Engineer: This site on bacterial L-rhamnose mutarotase mixes charged and greasy side chains on a largely helical surface. How can a nanobody cover the greasy ones without stranding the charges away from water?

The target sequence is: MTKRYTMALDLKDDPTLIAEYEKFHQAVWPEIQKSIKDAGIEVMEIYRWENRLFMIMETTEDFSFEKKAAMDAANPKVREWEDLMWTYQQGLPGVPEGEKWQVMNKIFEL

The starting nanobody is: QVQLVESGGGLVQVGGSLRLSCVVSGSYSEGAVMGWYRQAPGKRREMVADIFNEDLIDYAGSVKGRFTISRDNAKKTSYLQMNNVKPEDTGVYYCRLAFRDIYWGQGTQVTVSS

Folding the sequences together gives this model.
Amino acid sequence: MTKRYTMALDLKDDPTLIAEYEKFHQAVWPEIQKSIKDAGIEVMEIYRWENRLFMIMETTEDFSFEKKAAMDAANPKVREWEDLMWTYQQGLPGVPEGEKWQVMNKIFEL
Amino acid sequence: QVQLVESGGGLVQVGGSLRLSCVVSGSYSEGAVMGWYRQAPGKRREMVADIFNEDLIDYAGSVKGRFTISRDNAKKTSYLQMNNVKPEDTGVYYCRLAFRDIYWGQGTQVTVSS
Repeated sequence: MTKRYTMALDLKDDPTLIAEYEKFHQAVWPEIQKSIKDAGIEVMEIYRWENRLFMIMETTEDFSFEKKAAMDAANPKVREWEDLMWTYQQGLPGVPEGEKWQVMNKIFEL
Repeated sequence: QVQLVESGGGLVQVGGSLRLSCVVSGSYSEGAVMGWYRQAPGKRREMVADIFNEDLIDYAGSVKGRFTISRDNAKKTSYLQMNNVKPEDTGVYYCRLAFRDIYWGQGTQVTVSS
């Protein structure tokens, strides 16, 4: 019916940059919200602890990361937003340069 | 290459007004944070104002109600209107751009005299 993903990413460990990142998420650009919904993402929540981020997504059954990536590459507003967000974000340790959110494995379910 | 050039600094009397400008050359985004920071002698550089967009602006408490930040995206320029200046507003004012990296201008001196 729906699919659920959990993902992680870090922020640069600077209080000023972290605060700016959070402020952007108080008023995410309408074009970005639309792009997320158009990709089949029905729920998106981002949580922060210190400089670490955790995202929960719930998607339609036909969602795929490959399709979303293609839609994003064709959308100048998304490319601008991603460039802007990279000002604040940093990859997790051991992740290839330039890669952002990493899908996490579920290790327990009650 | 991104460069930020401040202008408009100088001597101003207590209670007076001054307008600072910062022009960006190179990469620019209308969505990027532009800001003004200042550094007084012997002090750390501190935030004066940050503009995310016309509806989301942060001011340091010491300047709120007296200073106004604005931007003109067509000219890649931010402005700091300084009104009712005080001696404690004296310092070097730096323009800041946050887009992919953090960029600073060289600074412009503002001196408030009695």

Analyst: All structures and binding effects here are predictions, not measurements, and may be mistaken. Numbering is sequential along each chain, without an antibody scheme.

Initially, the binder's Val33 and Phe52 lie against target Glu20 and Phe24. Binder Asp58, Arg96 and Arg100 form salt bridges with target Lys23, Glu20 and Asp83, respectively. Each step makes replacements in the current lead, the best binder so far.

Engineer: True or false: glutamine in place of both Ser29 and Arg96 strengthens predicted binding.

Analyst: False; predicted binding gets far weaker, and no reliable pose emerges. Ser29 in CDR1 hydrogen-bonds to target Glu80, while Arg96 in CDR3 pairs with target Glu20. Neutral glutamine cannot form that salt bridge, though either replacement could be responsible.

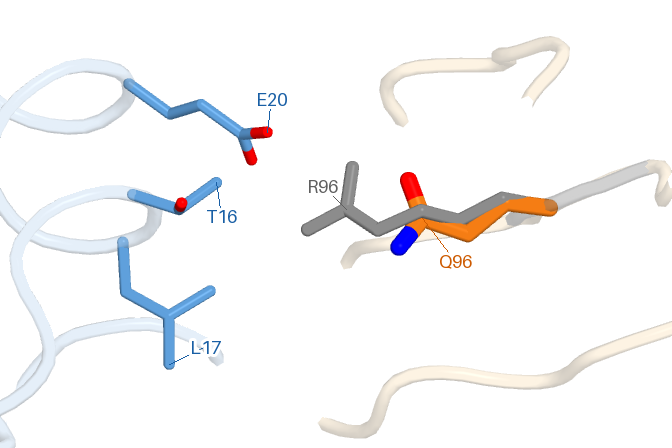
Glutamine (orange) in place of Arg96 (gray), overlaid on the earlier pose, with target Thr16, Leu17 and Glu20 (blue). In every panel, a dashed line is a polar contact in that particular model; some don't hold up in repeat predictions, and the text doesn't count them.

Engineer: Do aspartate in place of Leu56 and lysine in place of Ala98 strengthen the modelled hold?

Analyst: No, modelled binding is much weaker, with no dependable pose. Leu56 in CDR2 rests against target Lys23, and Ala98 in CDR3 grazes target Glu20, Leu84, Thr87 and Tyr88. Aspartate may sacrifice packing, or the long lysine may not fit.

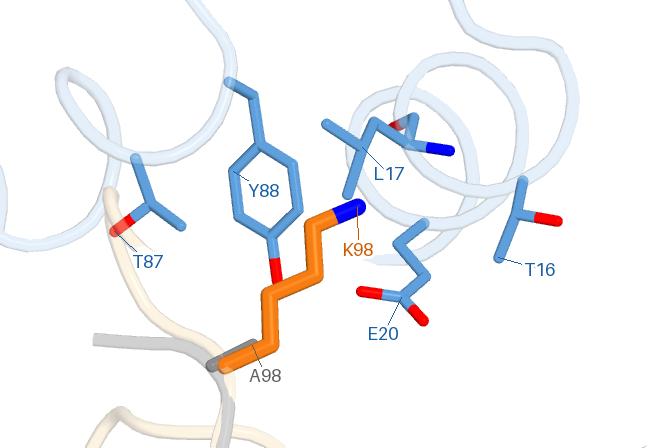
Lysine in place of Ala98, overlaid on the earlier pose, with target Glu20, Thr87 and Tyr88.

Engineer: Is the binder improved by asparagine in place of Gly31 and glutamate in place of Asp58?

Analyst: It appears not; predicted binding hardly changes. Gly31 in CDR1 only skims the target, whereas asparagine meets target Trp29 and Glu80, hydrogen-bonding to the latter. Glutamate in CDR2 preserves the packing and salt bridge with target Lys23. The added contacts bring no evident net gain.

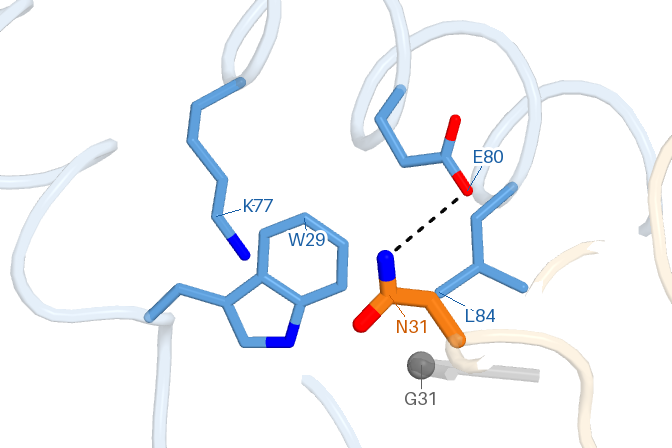
Asparagine in place of Gly31, with target Trp29, Lys77, Glu80 and Leu84.

Engineer: Suppose glutamate goes in place of Phe52 and proline in place of Ile102. What happens?

Analyst: Binding is expected to weaken greatly, and the pose is uncertain. Phe52 in CDR2 covers target Glu20, Lys23 and Phe24; Ile102 in CDR3 touches target Leu17. The new acid could repel target Glu20, and proline could distort CDR3.

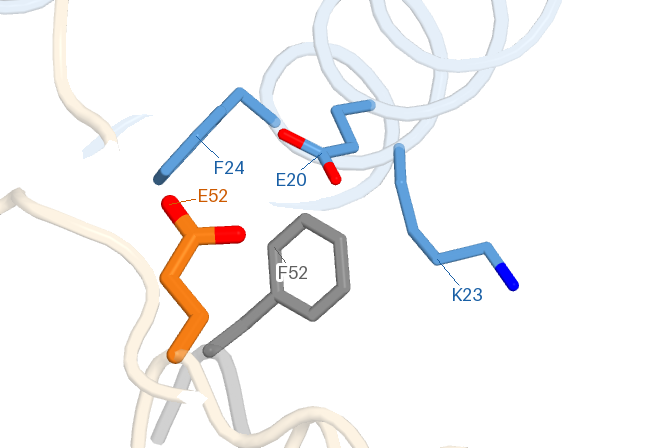
Glutamate in place of Phe52, overlaid on the earlier pose, with target Glu20, Lys23 and Phe24.

Engineer: Choose one label for aspartate in place of Glu30 with alanine in place of Glu54: beneficial, detrimental or neutral.

Analyst: Beneficial, by prediction, and both enter the current lead. Either acid at CDR1 position 30 merely brushes target Glu80, and neither residue at CDR2 position 54 makes lasting contact. Binder Asp58 even loses its packing against target Lys23. The contacts do not explain this gain.

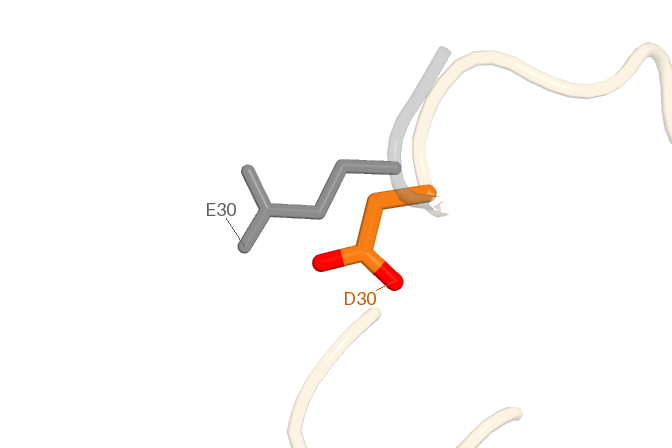
Aspartate in place of Glu30, with no target residue close enough to draw.

Engineer: True or false: valine in place of Ile102 strengthens computed binding.

Analyst: True, computed binding improves, and valine is carried forward. Both branched hydrophobic side chains contact target Leu17. Valine, one carbon smaller, may fit more comfortably, although the unchanged contact leaves the reason open.

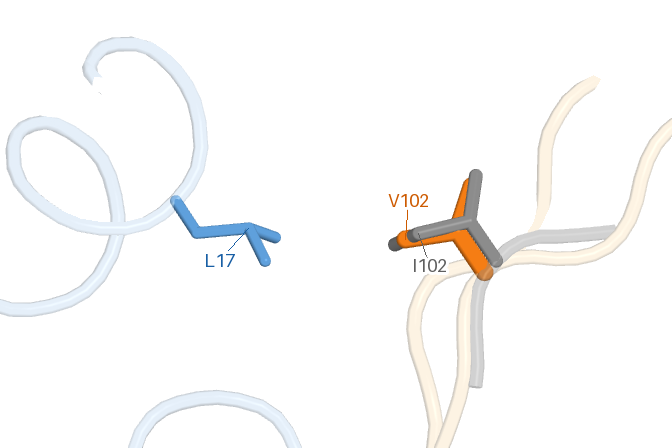
Valine in place of Ile102, with target Leu17.

Engineer: Do glycine in place of Ser29 and tyrosine in place of Gly31 tighten the predicted grip?

Analyst: No, predicted binding weakens. Tyrosine settles against target Trp29, and binder Arg100 gains contact with target Trp86, but serine's hydrogen bond to target Glu80 disappears. That loss, or a change in loop shape, may outweigh the new packing.

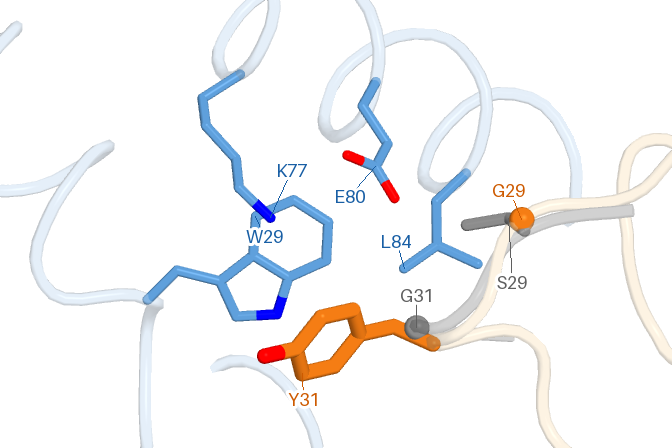
Glycine in place of Ser29 and tyrosine in place of Gly31, with target Trp29 and Glu80.

Engineer: Is the binder improved by valine in place of Leu56?

Analyst: Apparently not; modelled binding is about the same, so leucine stays. Both lie against target Lys23, suggesting that either aliphatic side chain suffices.

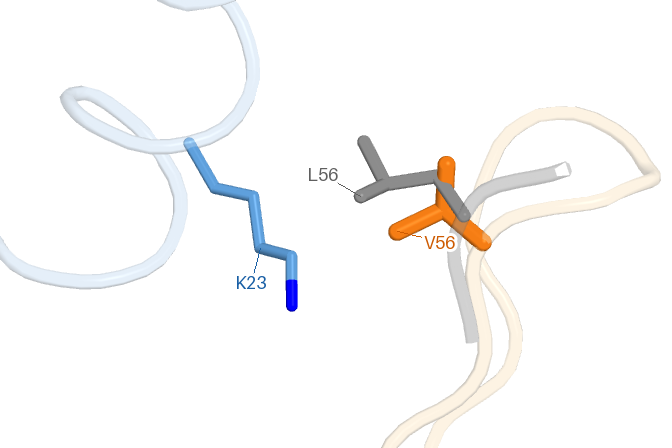
Valine in place of Leu56, with target Lys23.

Engineer: Suppose glutamine stands in place of Phe52. What happens to binding?

Analyst: It is predicted to weaken. Glutamine still reaches target Phe24 but loses the ring's packing against target Glu20 and Lys23, and binder Leu56 loses its packing against that lysine too. A broad nonpolar face seems to suit this patch better than a flexible amide.

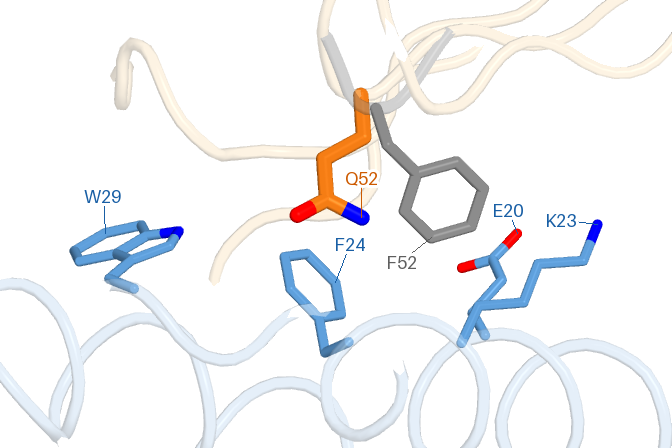
Glutamine in place of Phe52, with target Glu20, Lys23, Phe24 and Trp29.

Engineer: Which label fits proline in place of Arg100: beneficial, detrimental or neutral?

Analyst: Strongly detrimental, in the prediction. This CDR3 arginine makes a salt bridge with target Asp83 and backbone hydrogen bonds with target Lys12 and Thr87. Proline only leans on that threonine. It has neither a charge nor a hydrogen-bond donor, which plausibly explains the loss.

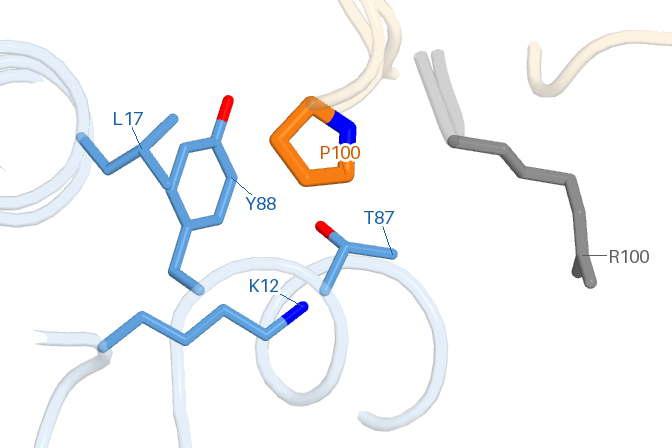
Proline in place of Arg100, with the old binder overlaid on the new pose, beside target Lys12 and Thr87.

Engineer: True or false: threonine in place of Asn53 strengthens expected binding.

Analyst: False; expected binding is essentially unchanged, and asparagine stays. Neither residue at this CDR2 position engages the target consistently, and new packing between binder Ser29 and target Glu80 brings no apparent benefit.

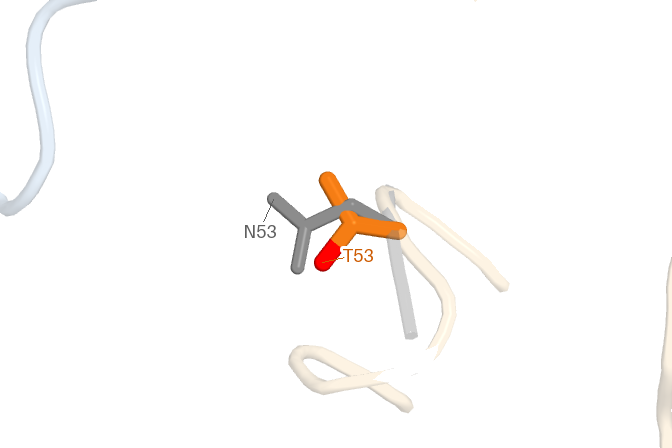
Threonine in place of Asn53, with no target residue close enough to draw.

Engineer: Does tyrosine in place of Phe99 strengthen the computed hold?

Analyst: No, computed binding stays roughly level, so phenylalanine remains. Either ring in CDR3 lies against target Asp83 and Leu84, and the hydroxyl appears to add little.

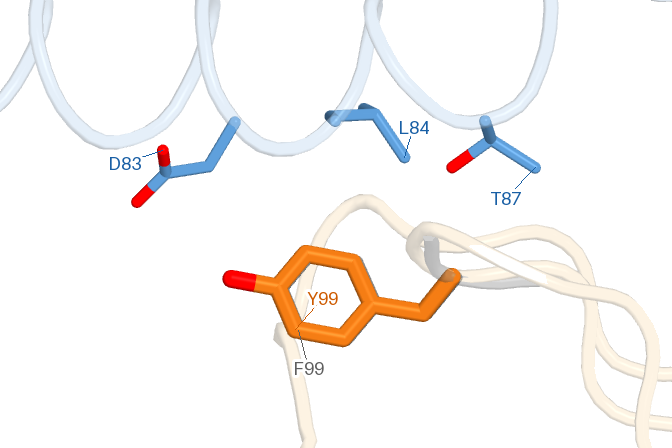
Tyrosine in place of Phe99, with target Asp83, Leu84 and Thr87.

Engineer: Is the binder improved by aspartate in place of Gly31 and leucine in place of Val33?

Analyst: It appears not; predicted binding worsens sharply, without a trustworthy pose. In CDR1, Gly31 skims target Phe24, Trp29, Glu80 and Leu84, while Val33 meets target Glu20 and Phe24. Aspartate might repel target Glu80, or leucine might crowd the interface; this step cannot separate them.

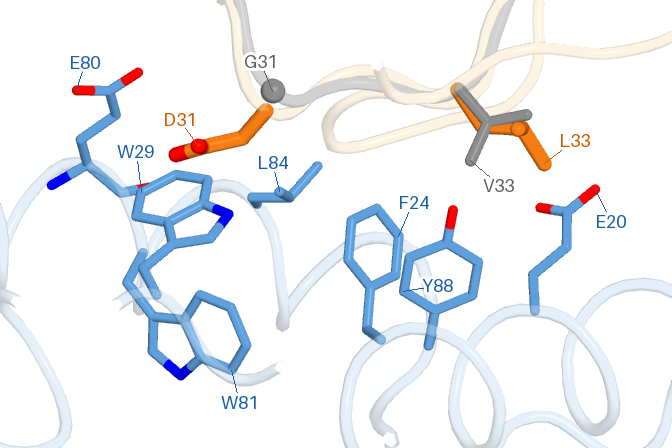
Aspartate in place of Gly31 and leucine in place of Val33, overlaid on the earlier pose, with target Glu20, Phe24, Trp29 and Glu80.

Engineer: Suppose proline goes in place of Val33. What follows?

Analyst: Binding is expected to weaken. Proline keeps contact with target Phe24 but not Glu20, and binder Val102 loses its packing against target Leu17. Binder Ser29 and Arg100 gain packing against target Glu80 and Trp86, respectively, apparently without compensating. Proline's constrained ring may cover this patch poorly.

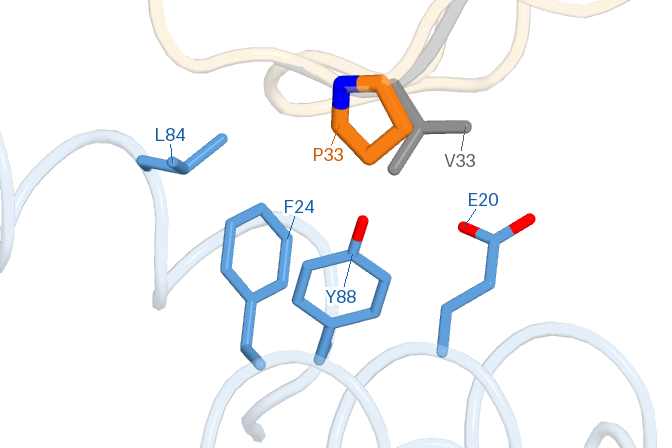
Proline in place of Val33, with target Glu20, Phe24, Leu84 and Tyr88.

Engineer: Choose a label for leucine in place of Val33 with proline in place of Ala98: beneficial, detrimental or neutral.

Analyst: Beneficial, as modelled, and both join the current lead. Leucine retains contact with target Glu20 and Phe24, while proline grazes the same residues as alanine. The gains at binder Ser29 and Arg100 and the loss at Val102 repeat those of the previous step, so they cannot alone explain the improvement. Leucine may fill space better, or proline may steady CDR3, but neither is isolated.

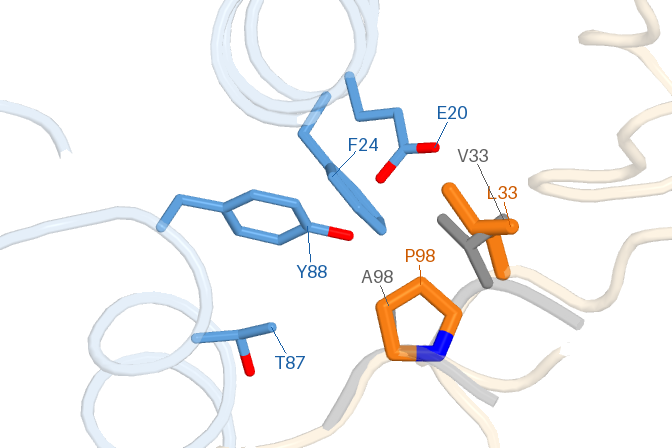
Leucine in place of Val33 and proline in place of Ala98, with target Glu20, Phe24, Thr87 and Tyr88.

Engineer: True or false: lysine in place of Arg96 with asparagine in place of Arg100 strengthens predicted binding.

Analyst: False; predicted binding falls steeply, leaving no convincing pose. The arginines pair with target Glu20 and Asp83. Lysine keeps the charge but changes its geometry, and asparagine lacks both charge and reach. Either could disrupt the interface.

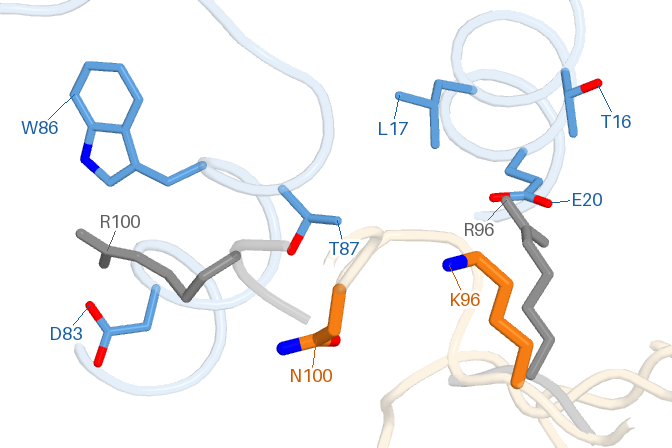
Lysine in place of Arg96 and asparagine in place of Arg100, overlaid on the earlier pose, with target Glu20, Asp83, Trp86 and Thr87.

Engineer: Do leucine in place of Ala32 and valine in place of Phe52 strengthen the modelled grip?

Analyst: No, modelled binding is far weaker. Leucine in CDR1 rests against target Leu84, which alanine only brushes. Binder Asp50 gains a salt bridge with target Lys23, and binder Pro98 packs against target Tyr88. However, valine keeps only target Phe24 among the ring's partners, and binder Arg100 loses target Trp86. Removing the ring is a plausible cause, though leucine may contribute.

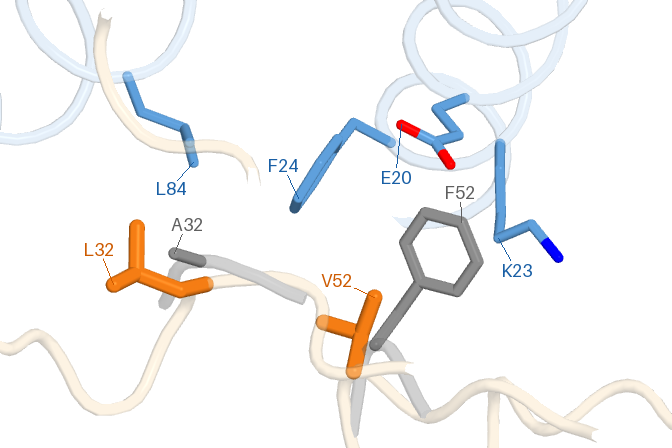
Leucine in place of Ala32 and valine in place of Phe52, with target Glu20, Lys23, Phe24 and Leu84.

Engineer: Is the binder improved by asparagine in place of Leu33 and leucine in place of Pro98?

Analyst: It appears not; computed binding is much worse, and the pose is unresolved. Asparagine makes a polar residue of one that covers target Glu20 and Phe24. Leucine may be too bulky where proline just reaches target Thr87 and Tyr88. Either could be the cause.

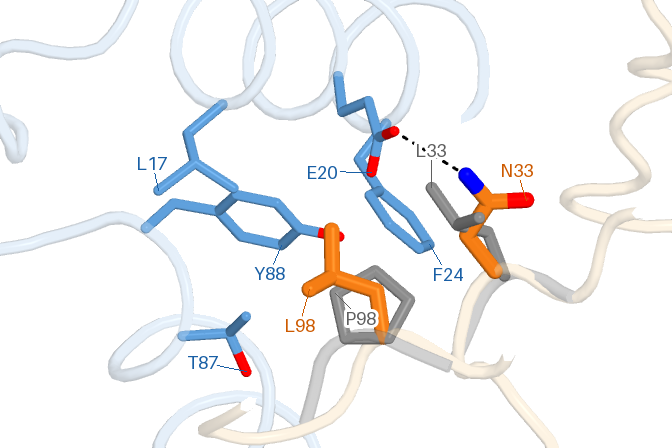
Asparagine in place of Leu33 and leucine in place of Pro98, overlaid on the earlier pose, with target Glu20, Phe24, Thr87 and Tyr88.

Engineer: Which design comes out best overall?

Analyst: The current lead, predicted to bind far better than the start. It carries aspartate in place of Glu30, leucine in place of Val33, alanine in place of Glu54, proline in place of Ala98 and valine in place of Ile102.

Its sequence is: QVQLVESGGGLVQVGGSLRLSCVVSGSYSDGALMGWYRQAPGKRREMVADIFNADLIDYAGSVKGRFTISRDNAKKTSYLQMNNVKPEDTGVYYCRLPFRDVYWGQGTQVTVSS

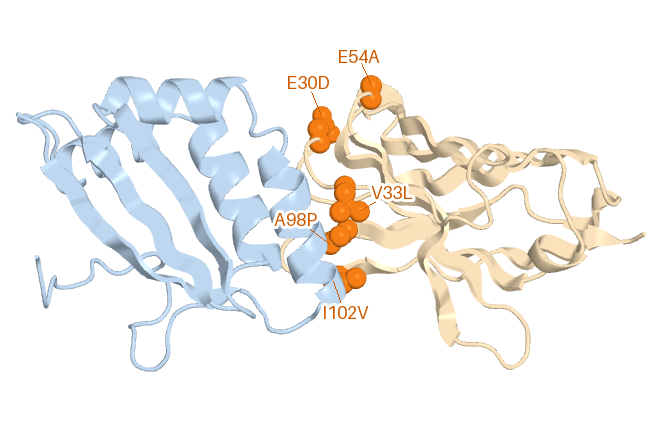
The final complex, with the target pale blue, the binder pale orange and side chains that differ from the start as orange spheres.

Engineer: What does this target want from a binder?

Analyst: The predictions favor nonpolar cover over target Phe24 and Glu20, from phenylalanine at binder position 52 and an aliphatic residue at 33, best as leucine paired with proline at 98. They favor arginines at binder positions 96 and 100, facing target Glu20 and Asp83. Supporting binder positions take a hydrogen-bonding serine at 29, leucine or valine at 56, an acid at 58, an aromatic ring at 99 and valine at 102. Binder Asp30 and Ala54 are favored together, for unclear reasons.

The predictions disfavor losing the binder's ring at 52 and placing proline at 33 or 100. Long side chains at 98, aspartate at 31 and asparagine at 33 also look risky, though that evidence comes only from paired replacements.